The starting design was an 89-residue minibinder against bacterial NADH-quinone oxidoreductase subunit NuoE. Its first strand paired with a target strand, its sheet lay against target helices, and its second helix reached a neighboring target loop.

Target sequence: MTAPPGYLKADDVRAMEGIVGRYPIKASAIMPLLHFVQGKKQSLDEEDLVFIANMLEIPHVRAFEVATYYTMFFTKPMGRHLVQICRSMSCSVNGSDEILGAVERELGIEVGQTTADGIFSLVEVECIGACDHAPALMVDADLYRQVSADGVGSILESYRQKA

Starting binder sequence: SLIRKKFRKLVDKVEELAKKYKSKKDIKKLLRKVRKLARKFEKELPKDDYEYSAVFQRYRDDGKEKYQLNFILFDKNTNKVDQFIIDLS

The two are predicted to dock like this:
Amino acid sequence: MTAPPGYLKADDVRAMEGIVGRYPIKASAIMPLLHFVQGKKQSLDEEDLVFIANMLEIPHVRAFEVATYYTMFFTKPMGRHLVQICRSMSCSVNGSDEILGAVERELGIEVGQTTADGIFSLVEVECIGACDHAPALMVDADLYRQVSADGVGSILESYRQKA
Amino acid sequence: SLIRKKFRKLVDKVEELAKKYKSKKDIKKLLRKVRKLARKFEKELPKDDYEYSAVFQRYRDDGKEKYQLNFILFDKNTNKVDQFIIDLS
């Protein structure tokens, strides 16, 4: 259990817990929580990310990875949910290009873009070491193993319902 | 700690390789060499004590493709993070 950063009052922590409670899977709240903290102090520090990761019960490196993408989109608002496609050889080689194509078709965007309704941003990652991204799809901090091209639509639709 | 020193040495080697392979046609060769180093470090990592991530990230910003390597080591006992981003663009 990690104490909240000192600038977060008890009411702030309760608001963050309320945000997490909107989602049946805690990890799905990572983008709203990053937005909440950014609104409070205009930055995302290491202490913030550790606190968020502990609150969501996700690996800390996952929170730091997602935060990296969150800050890269300074010229455009990121979508409410971040979709990452893994293209490494450790992911299913036979399926990774097909999965990317299915995601692009379902969302109507290319890698690096955000959907017009503001729900999804799409990025590409290749796992170099510690290949936690296999198989090919992660949404926010939710890892989807053994994804098929046919299964992409139902996965993404579940996040539209949460928006 | 010894693991954090080894992690920094990994990143230093990757930074040296990135300087050598700065052209777009060399990225595949660079990633092959980087993967080898990253996997060697991973095999030596005590996973009860550390979380580790090494990824190649590709994105577009205002019509320009950007590439980077993102290396993250998290010490589960101290909550200290070492993160190094190497711009390949």

Each variant was made from the best design so far, called the incumbent. All structures and binding effects were computed, and none was tested by experiment.

## Variant 1: position 60

Changing binder Arg60 to Thr left predicted affinity about the same. The first-strand arginine had formed a salt bridge with target Glu110, whereas threonine only grazed the target around Val111 and Gly112. The bridge apparently contributed little, and the starting design remained the incumbent.

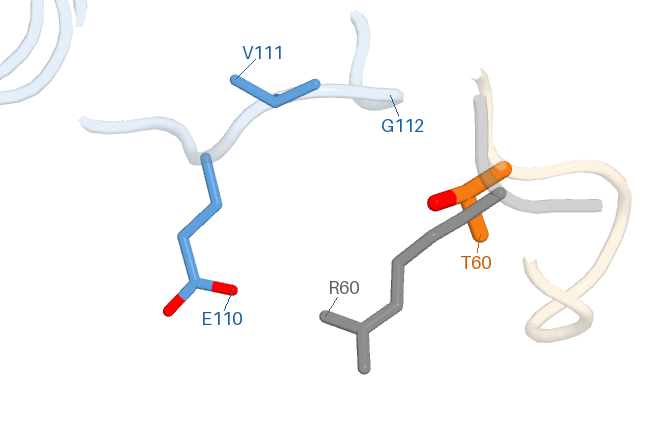
Binder Arg60 to Thr near target Glu110, Val111 and Gly112, with the old side chain gray, the new one orange and target residues blue. Here and below, any dashes link polar atoms that lie close in one sampled model; the description keeps to bonds found in a majority of the models.

## Variant 2: positions 31 and 51

With Leu31 to Phe and Glu51 to Met, predicted affinity fell sharply. The binder could no longer be placed reliably. Its helical Leu31 had made little contact, but first-strand Glu51 had hydrogen-bonded to target His60 and the backbone of His60 and Val61, making its loss the likelier cause.

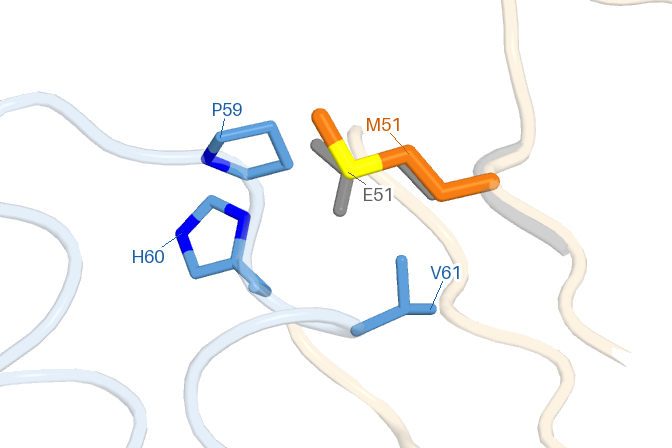
Binder Glu51 to Met, overlaid on the incumbent's pose beside target Pro59, His60 and Val61.

## Variant 3: position 34

Val34 to Phe ranked level with the incumbent and was not kept. This second-helix valine had brushed target Ile128, while phenylalanine found no lasting contact. The binder shifted, losing helix contacts with target Glu126, Ile128 and Ala130, perhaps offset by a new hydrogen bond from its Arg58 backbone to target Tyr69.

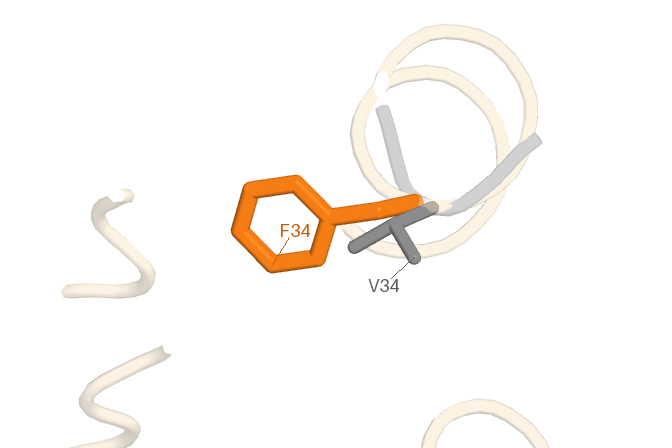
Binder Val34 to Phe, with the old binder superimposed on the new pose.

## Variant 4: position 51

Glu51 to Tyr was predicted to weaken binding greatly. This change alone left no dependable pose. A bulky ring probably could not reproduce the carboxylate's hydrogen bonds at target His60 and Val61.

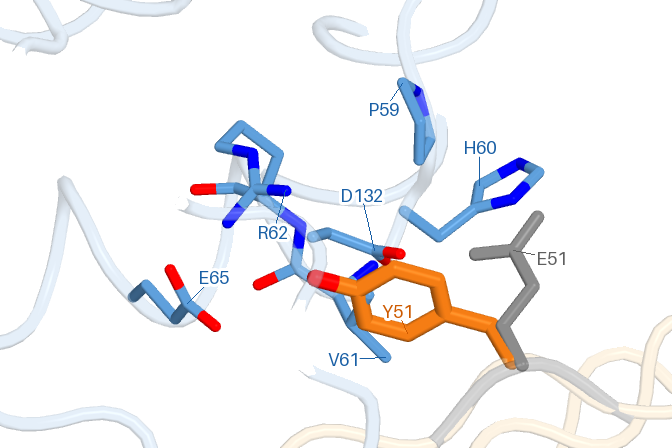
Binder Glu51 to Tyr, overlaid on the incumbent's pose near target Pro59, His60 and Val61.

## Variant 5: positions 74 and 81

Phe74 to Leu with Val81 to Thr ranked far lower, and the pose became uncertain. On the binder's sheet, Phe74 had rested against target Val50 and His60, and Val81 against target Glu46 and Phe64. Smaller or more polar side chains may cover this patch poorly, though neither change was tried alone.

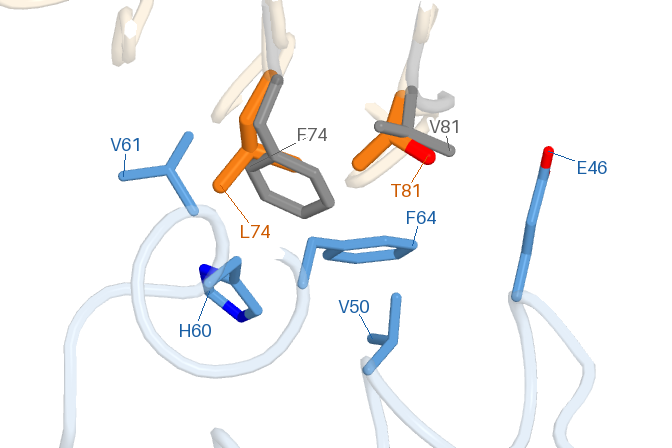
Binder Phe74 to Leu and Val81 to Thr, overlaid on the incumbent's pose near target Glu46, Val50, His60 and Phe64.

## Variant 6: positions 42, 51 and 74

Together, Glu42 to Ala, Glu51 to Leu and Phe74 to Tyr were predicted to impair binding severely. No reliable complex emerged. Alanine and leucine cannot make the side-chain hydrogen bonds that the glutamates had offered target Ala130 and His60, respectively, but each change's share was unclear.

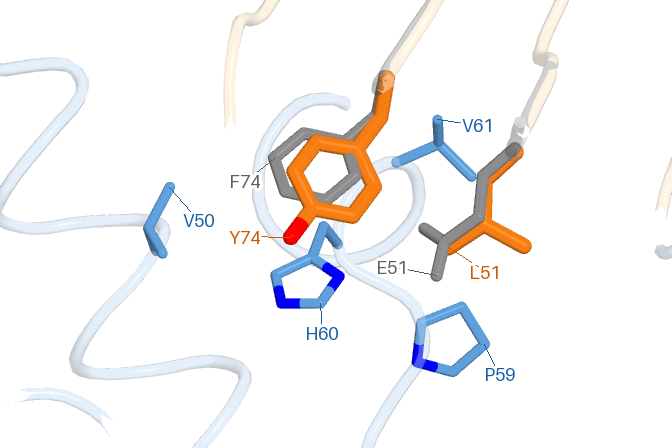
Binder Glu51 to Leu and Phe74 to Tyr, overlaid on the incumbent's pose near target Val50, His60 and Val61.

## Variant 7: positions 53, 60 and 69

Ser53 to Asn, Arg60 to His and Leu69 to Phe ranked far lower, with no trustworthy pose. Binder Ser53 had hydrogen-bonded to target Glu65, and binder Leu69 had skimmed target Ile128. Since Arg60 had proved replaceable, crowding at the other two positions is one possible explanation.

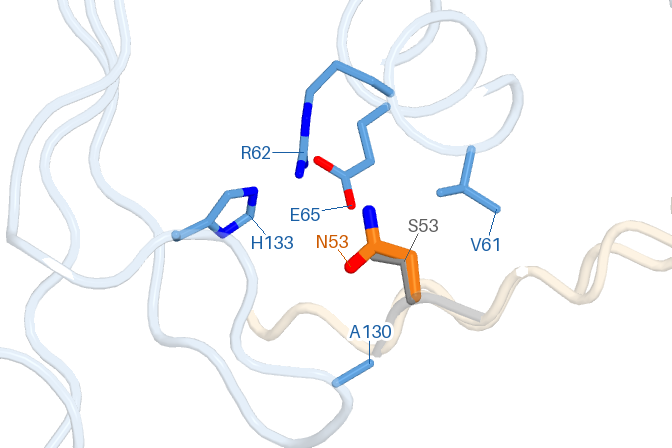
Binder Ser53 to Asn, overlaid on the incumbent's pose near target Val61 and Glu65.

## Variant 8: positions 53 and 54

Pairing Ser53 to Asn with Ala54 to Tyr lowered predicted affinity. Asparagine lost serine's hydrogen bond to target Glu65, and tyrosine lost alanine's backbone pairing with target Ile128 and Gly129. The binder shifted, trading helix contacts for sheet contacts, which suggests that the larger residues did not fit the original arrangement.

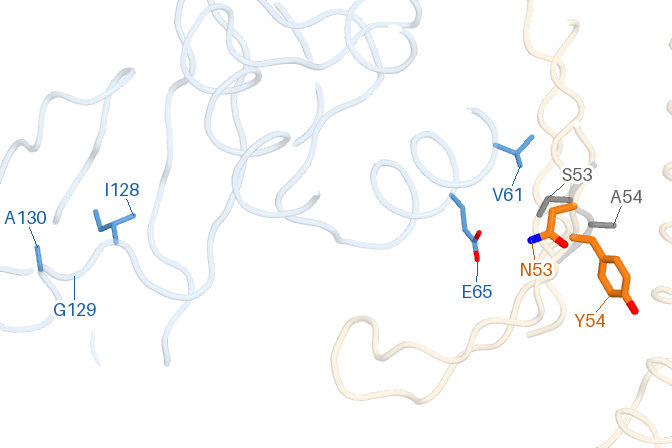
Binder Ser53 to Asn and Ala54 to Tyr, with target Val61, Glu65, Ile128 and Gly129.

## Variant 9: positions 42, 49 and 58

Glu42 to Phe, Asp49 to Gly and Arg58 to Lys left the ranking essentially unchanged. Phenylalanine gave up a hydrogen bond but lay against target Gly129 and Ala130, while lysine preserved the backbone pairing and salt bridge with target Glu124. Binder loop position 49 had no persistent contact either way. The incumbent stayed.

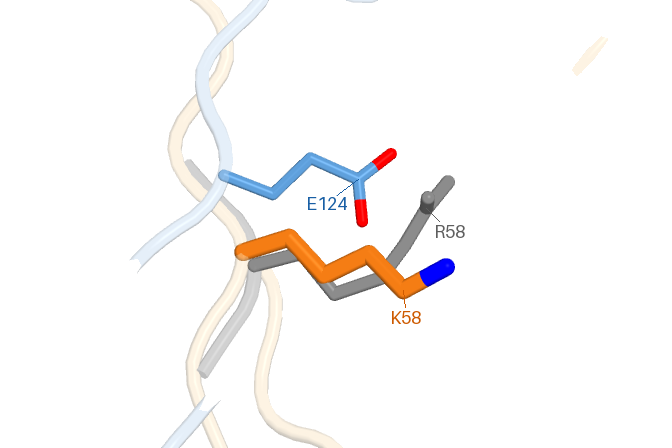
Binder Arg58 to Lys beside target Glu124.

## Variant 10: position 51

After Glu51 to Ile, predicted affinity fell steeply, and the binder's placement was unresolved. Isoleucine offers nonpolar bulk but cannot accept hydrogen bonds with its side chain, again suggesting that the site at target His60 and Val61 needs an acceptor.

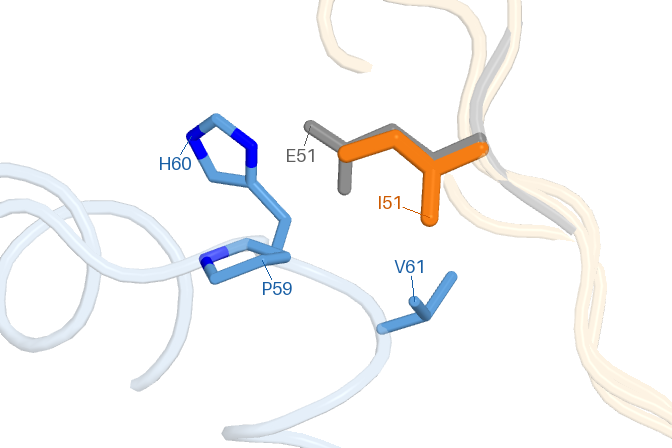
Binder Glu51 to Ile, overlaid on the incumbent's pose beside target Pro59, His60 and Val61.

## Variant 11: positions 42 and 51

Glu42 to Met with Glu51 to Ile ranked far lower and gave no reliable pose. The isoleucine alone had already done as much, so methionine, at the position facing target Ala130, evidently brought no rescue.

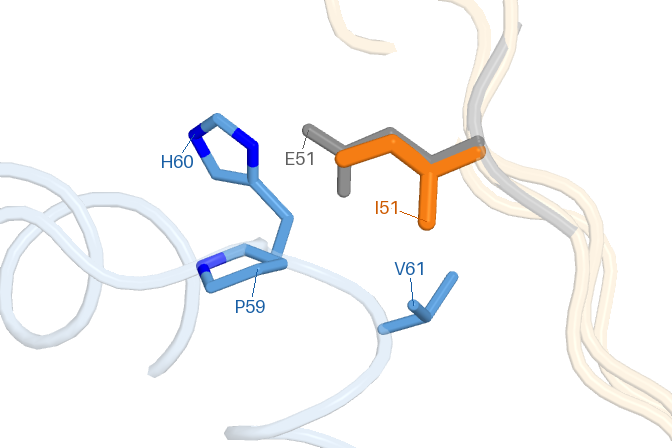
Binder Glu51 to Ile in this double variant, overlaid on the incumbent's pose near target Pro59, His60 and Val61.

## Variant 12: positions 57 and 59

Gln57 to Ile and Tyr59 to Trp were predicted to strengthen binding, giving a new incumbent. Isoleucine kept the contact with target Tyr69 and added Met72, while tryptophan kept target Met72 and reached Val111 and Gly112. These first-strand changes probably buried more nonpolar surface between them. Elsewhere, binder Phe74 met target Phe64, and binder Gln68 lost touch with target Met72.

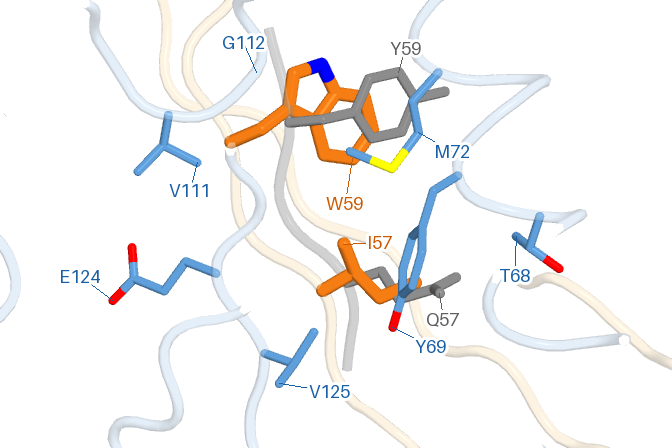
Binder Gln57 to Ile and Tyr59 to Trp, with target Tyr69, Met72, Val111 and Gly112.

## Variant 13: positions 55, 60 and 85

With Val55 to Gly, Arg60 to Lys and Ile85 to Leu, predicted affinity rose, and all three were carried forward. In the third strand, leucine settled against target Thr68, which isoleucine had only brushed. However, glycine gave up packing against target Val125, and lysine lacked the incumbent's backbone hydrogen bond to target Val111. Hydrogen bonds to target Gly129 and Ala130 also disappeared, so the contacts do not readily explain the gain.

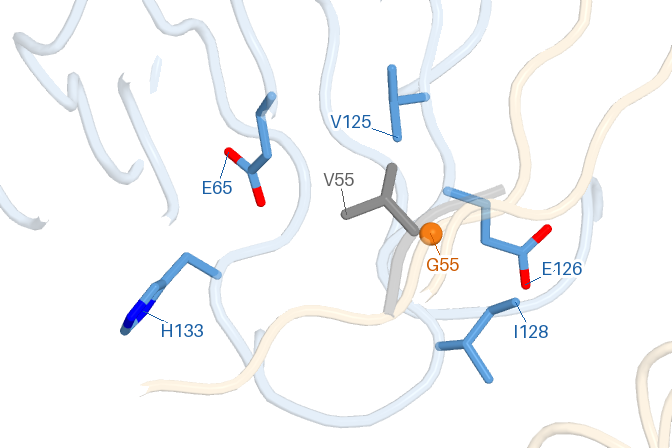
Binder Val55 to Gly near target Val125, Glu126 and Ile128.

## Variant 14: position 68

Gln68 to Arg ranked higher and became the incumbent. The second-strand glutamine had lacked a stable contact, whereas arginine lay against target Met72, and binder Trp59 now reached target Phe73. No salt bridge appeared, so arginine's length may have mattered more than its charge.

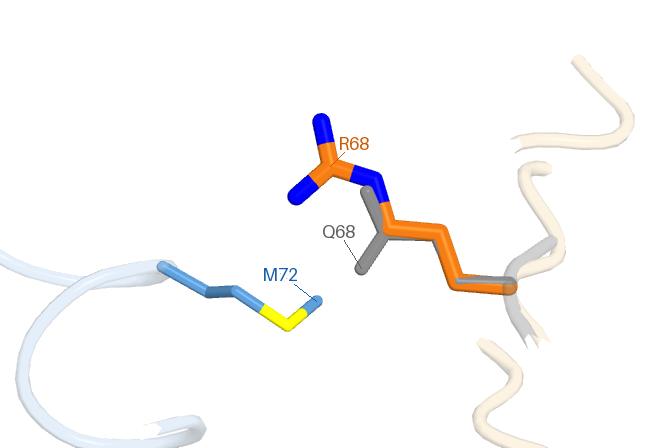
Binder Gln68 to Arg beside target Met72.

## Variant 15: positions 51, 79 and 81

Glu51 to Leu, Asn79 to Ile and Val81 to Leu were predicted to weaken binding drastically. No dependable pose remained. Losing glutamate's hydrogen bonds to target His60 and Val61 was probably enough, obscuring any effect of the third-strand changes near target Val50 and Phe64.

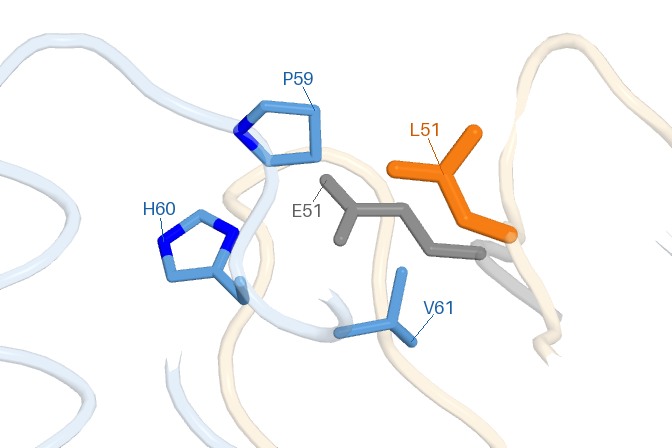
Binder Glu51 to Leu, overlaid on the incumbent's pose beside target Pro59, His60 and Val61.

## Variant 16: positions 35, 58 and 72

Arg35 to His, Arg58 to Asn and Ile72 to Met ranked far lower, leaving the pose uncertain. The arginines had formed salt bridges with target Glu126 and Glu124, and the isoleucine had nestled against target Val61, Phe64 and Glu65. Lost charge pairing, disturbed packing or both could be responsible.

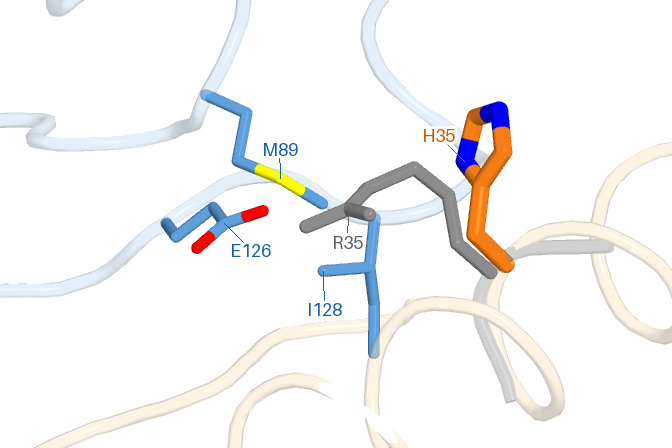
Binder Arg35 to His, overlaid on the incumbent's pose near target Met89, Glu126 and Ile128.

## Variant 17: positions 41, 55 and 81

Phe41 to Leu, Gly55 to Lys and Val81 to Pro were predicted to impair binding greatly. Lysine gained a salt bridge with target Glu65, proline retained valine's contacts, and binder position 41 still had no regular partner. Binder Trp59 and Arg68, however, lost target Phe73 and Met72, respectively. Lysine may have crowded the interface, or proline strained its strand.

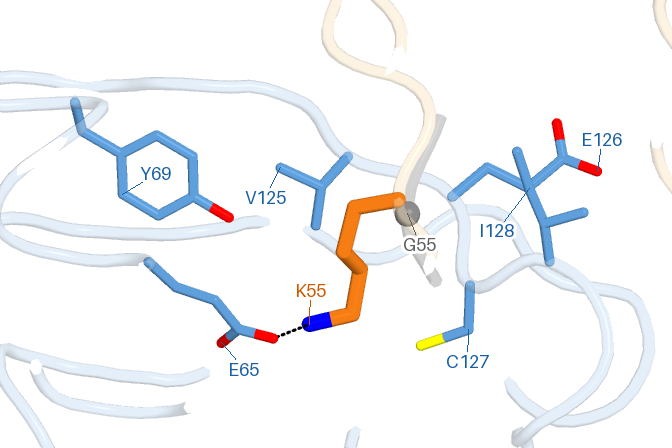
Binder Gly55 to Lys near target Glu65 and Cys127.

## What the predictions favor

The best design was variant 14, which ranked far higher than the start. It carried Val55 to Gly, Gln57 to Ile, Tyr59 to Trp, Arg60 to Lys, Gln68 to Arg and Ile85 to Leu.

Final binder sequence: SLIRKKFRKLVDKVEELAKKYKSKKDIKKLLRKVRKLARKFEKELPKDDYEYSAGFIRWKDDGKEKYRLNFILFDKNTNKVDQFLIDLS

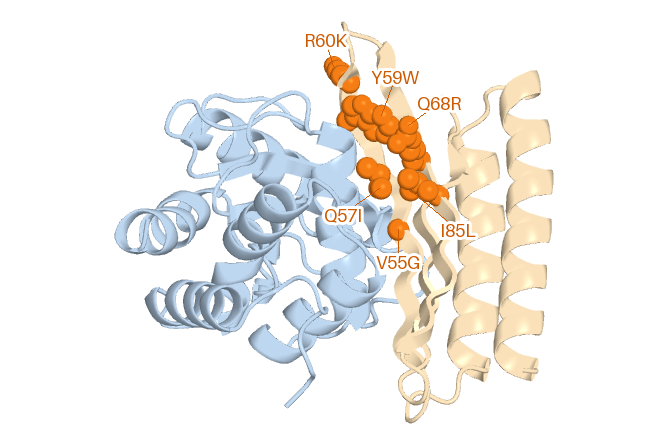
The final complex, with the target pale blue, the binder pale orange and side chains that differ from the start as orange spheres.

The predictions favor a binder strand whose backbone pairs with target Glu124, Glu126 and Ile128, with positive side chains at binder positions 35 and 58 facing those glutamates. The clearest preference is for binder Glu51, hydrogen-bonded to target His60 and Val61. Binder Ile72, Phe74 and Val81 supply nonpolar cover around target Phe64, while hydrophobic Ile57, aromatic Trp59 and long Arg68 on the binder surround target Met72.

Above all, the predictions argue against nonpolar or aromatic replacements for binder Glu51. More tentatively, because those changes came in combinations, they disfavor enlarging binder positions 53 and 54, placing lysine at 55, or replacing Val81.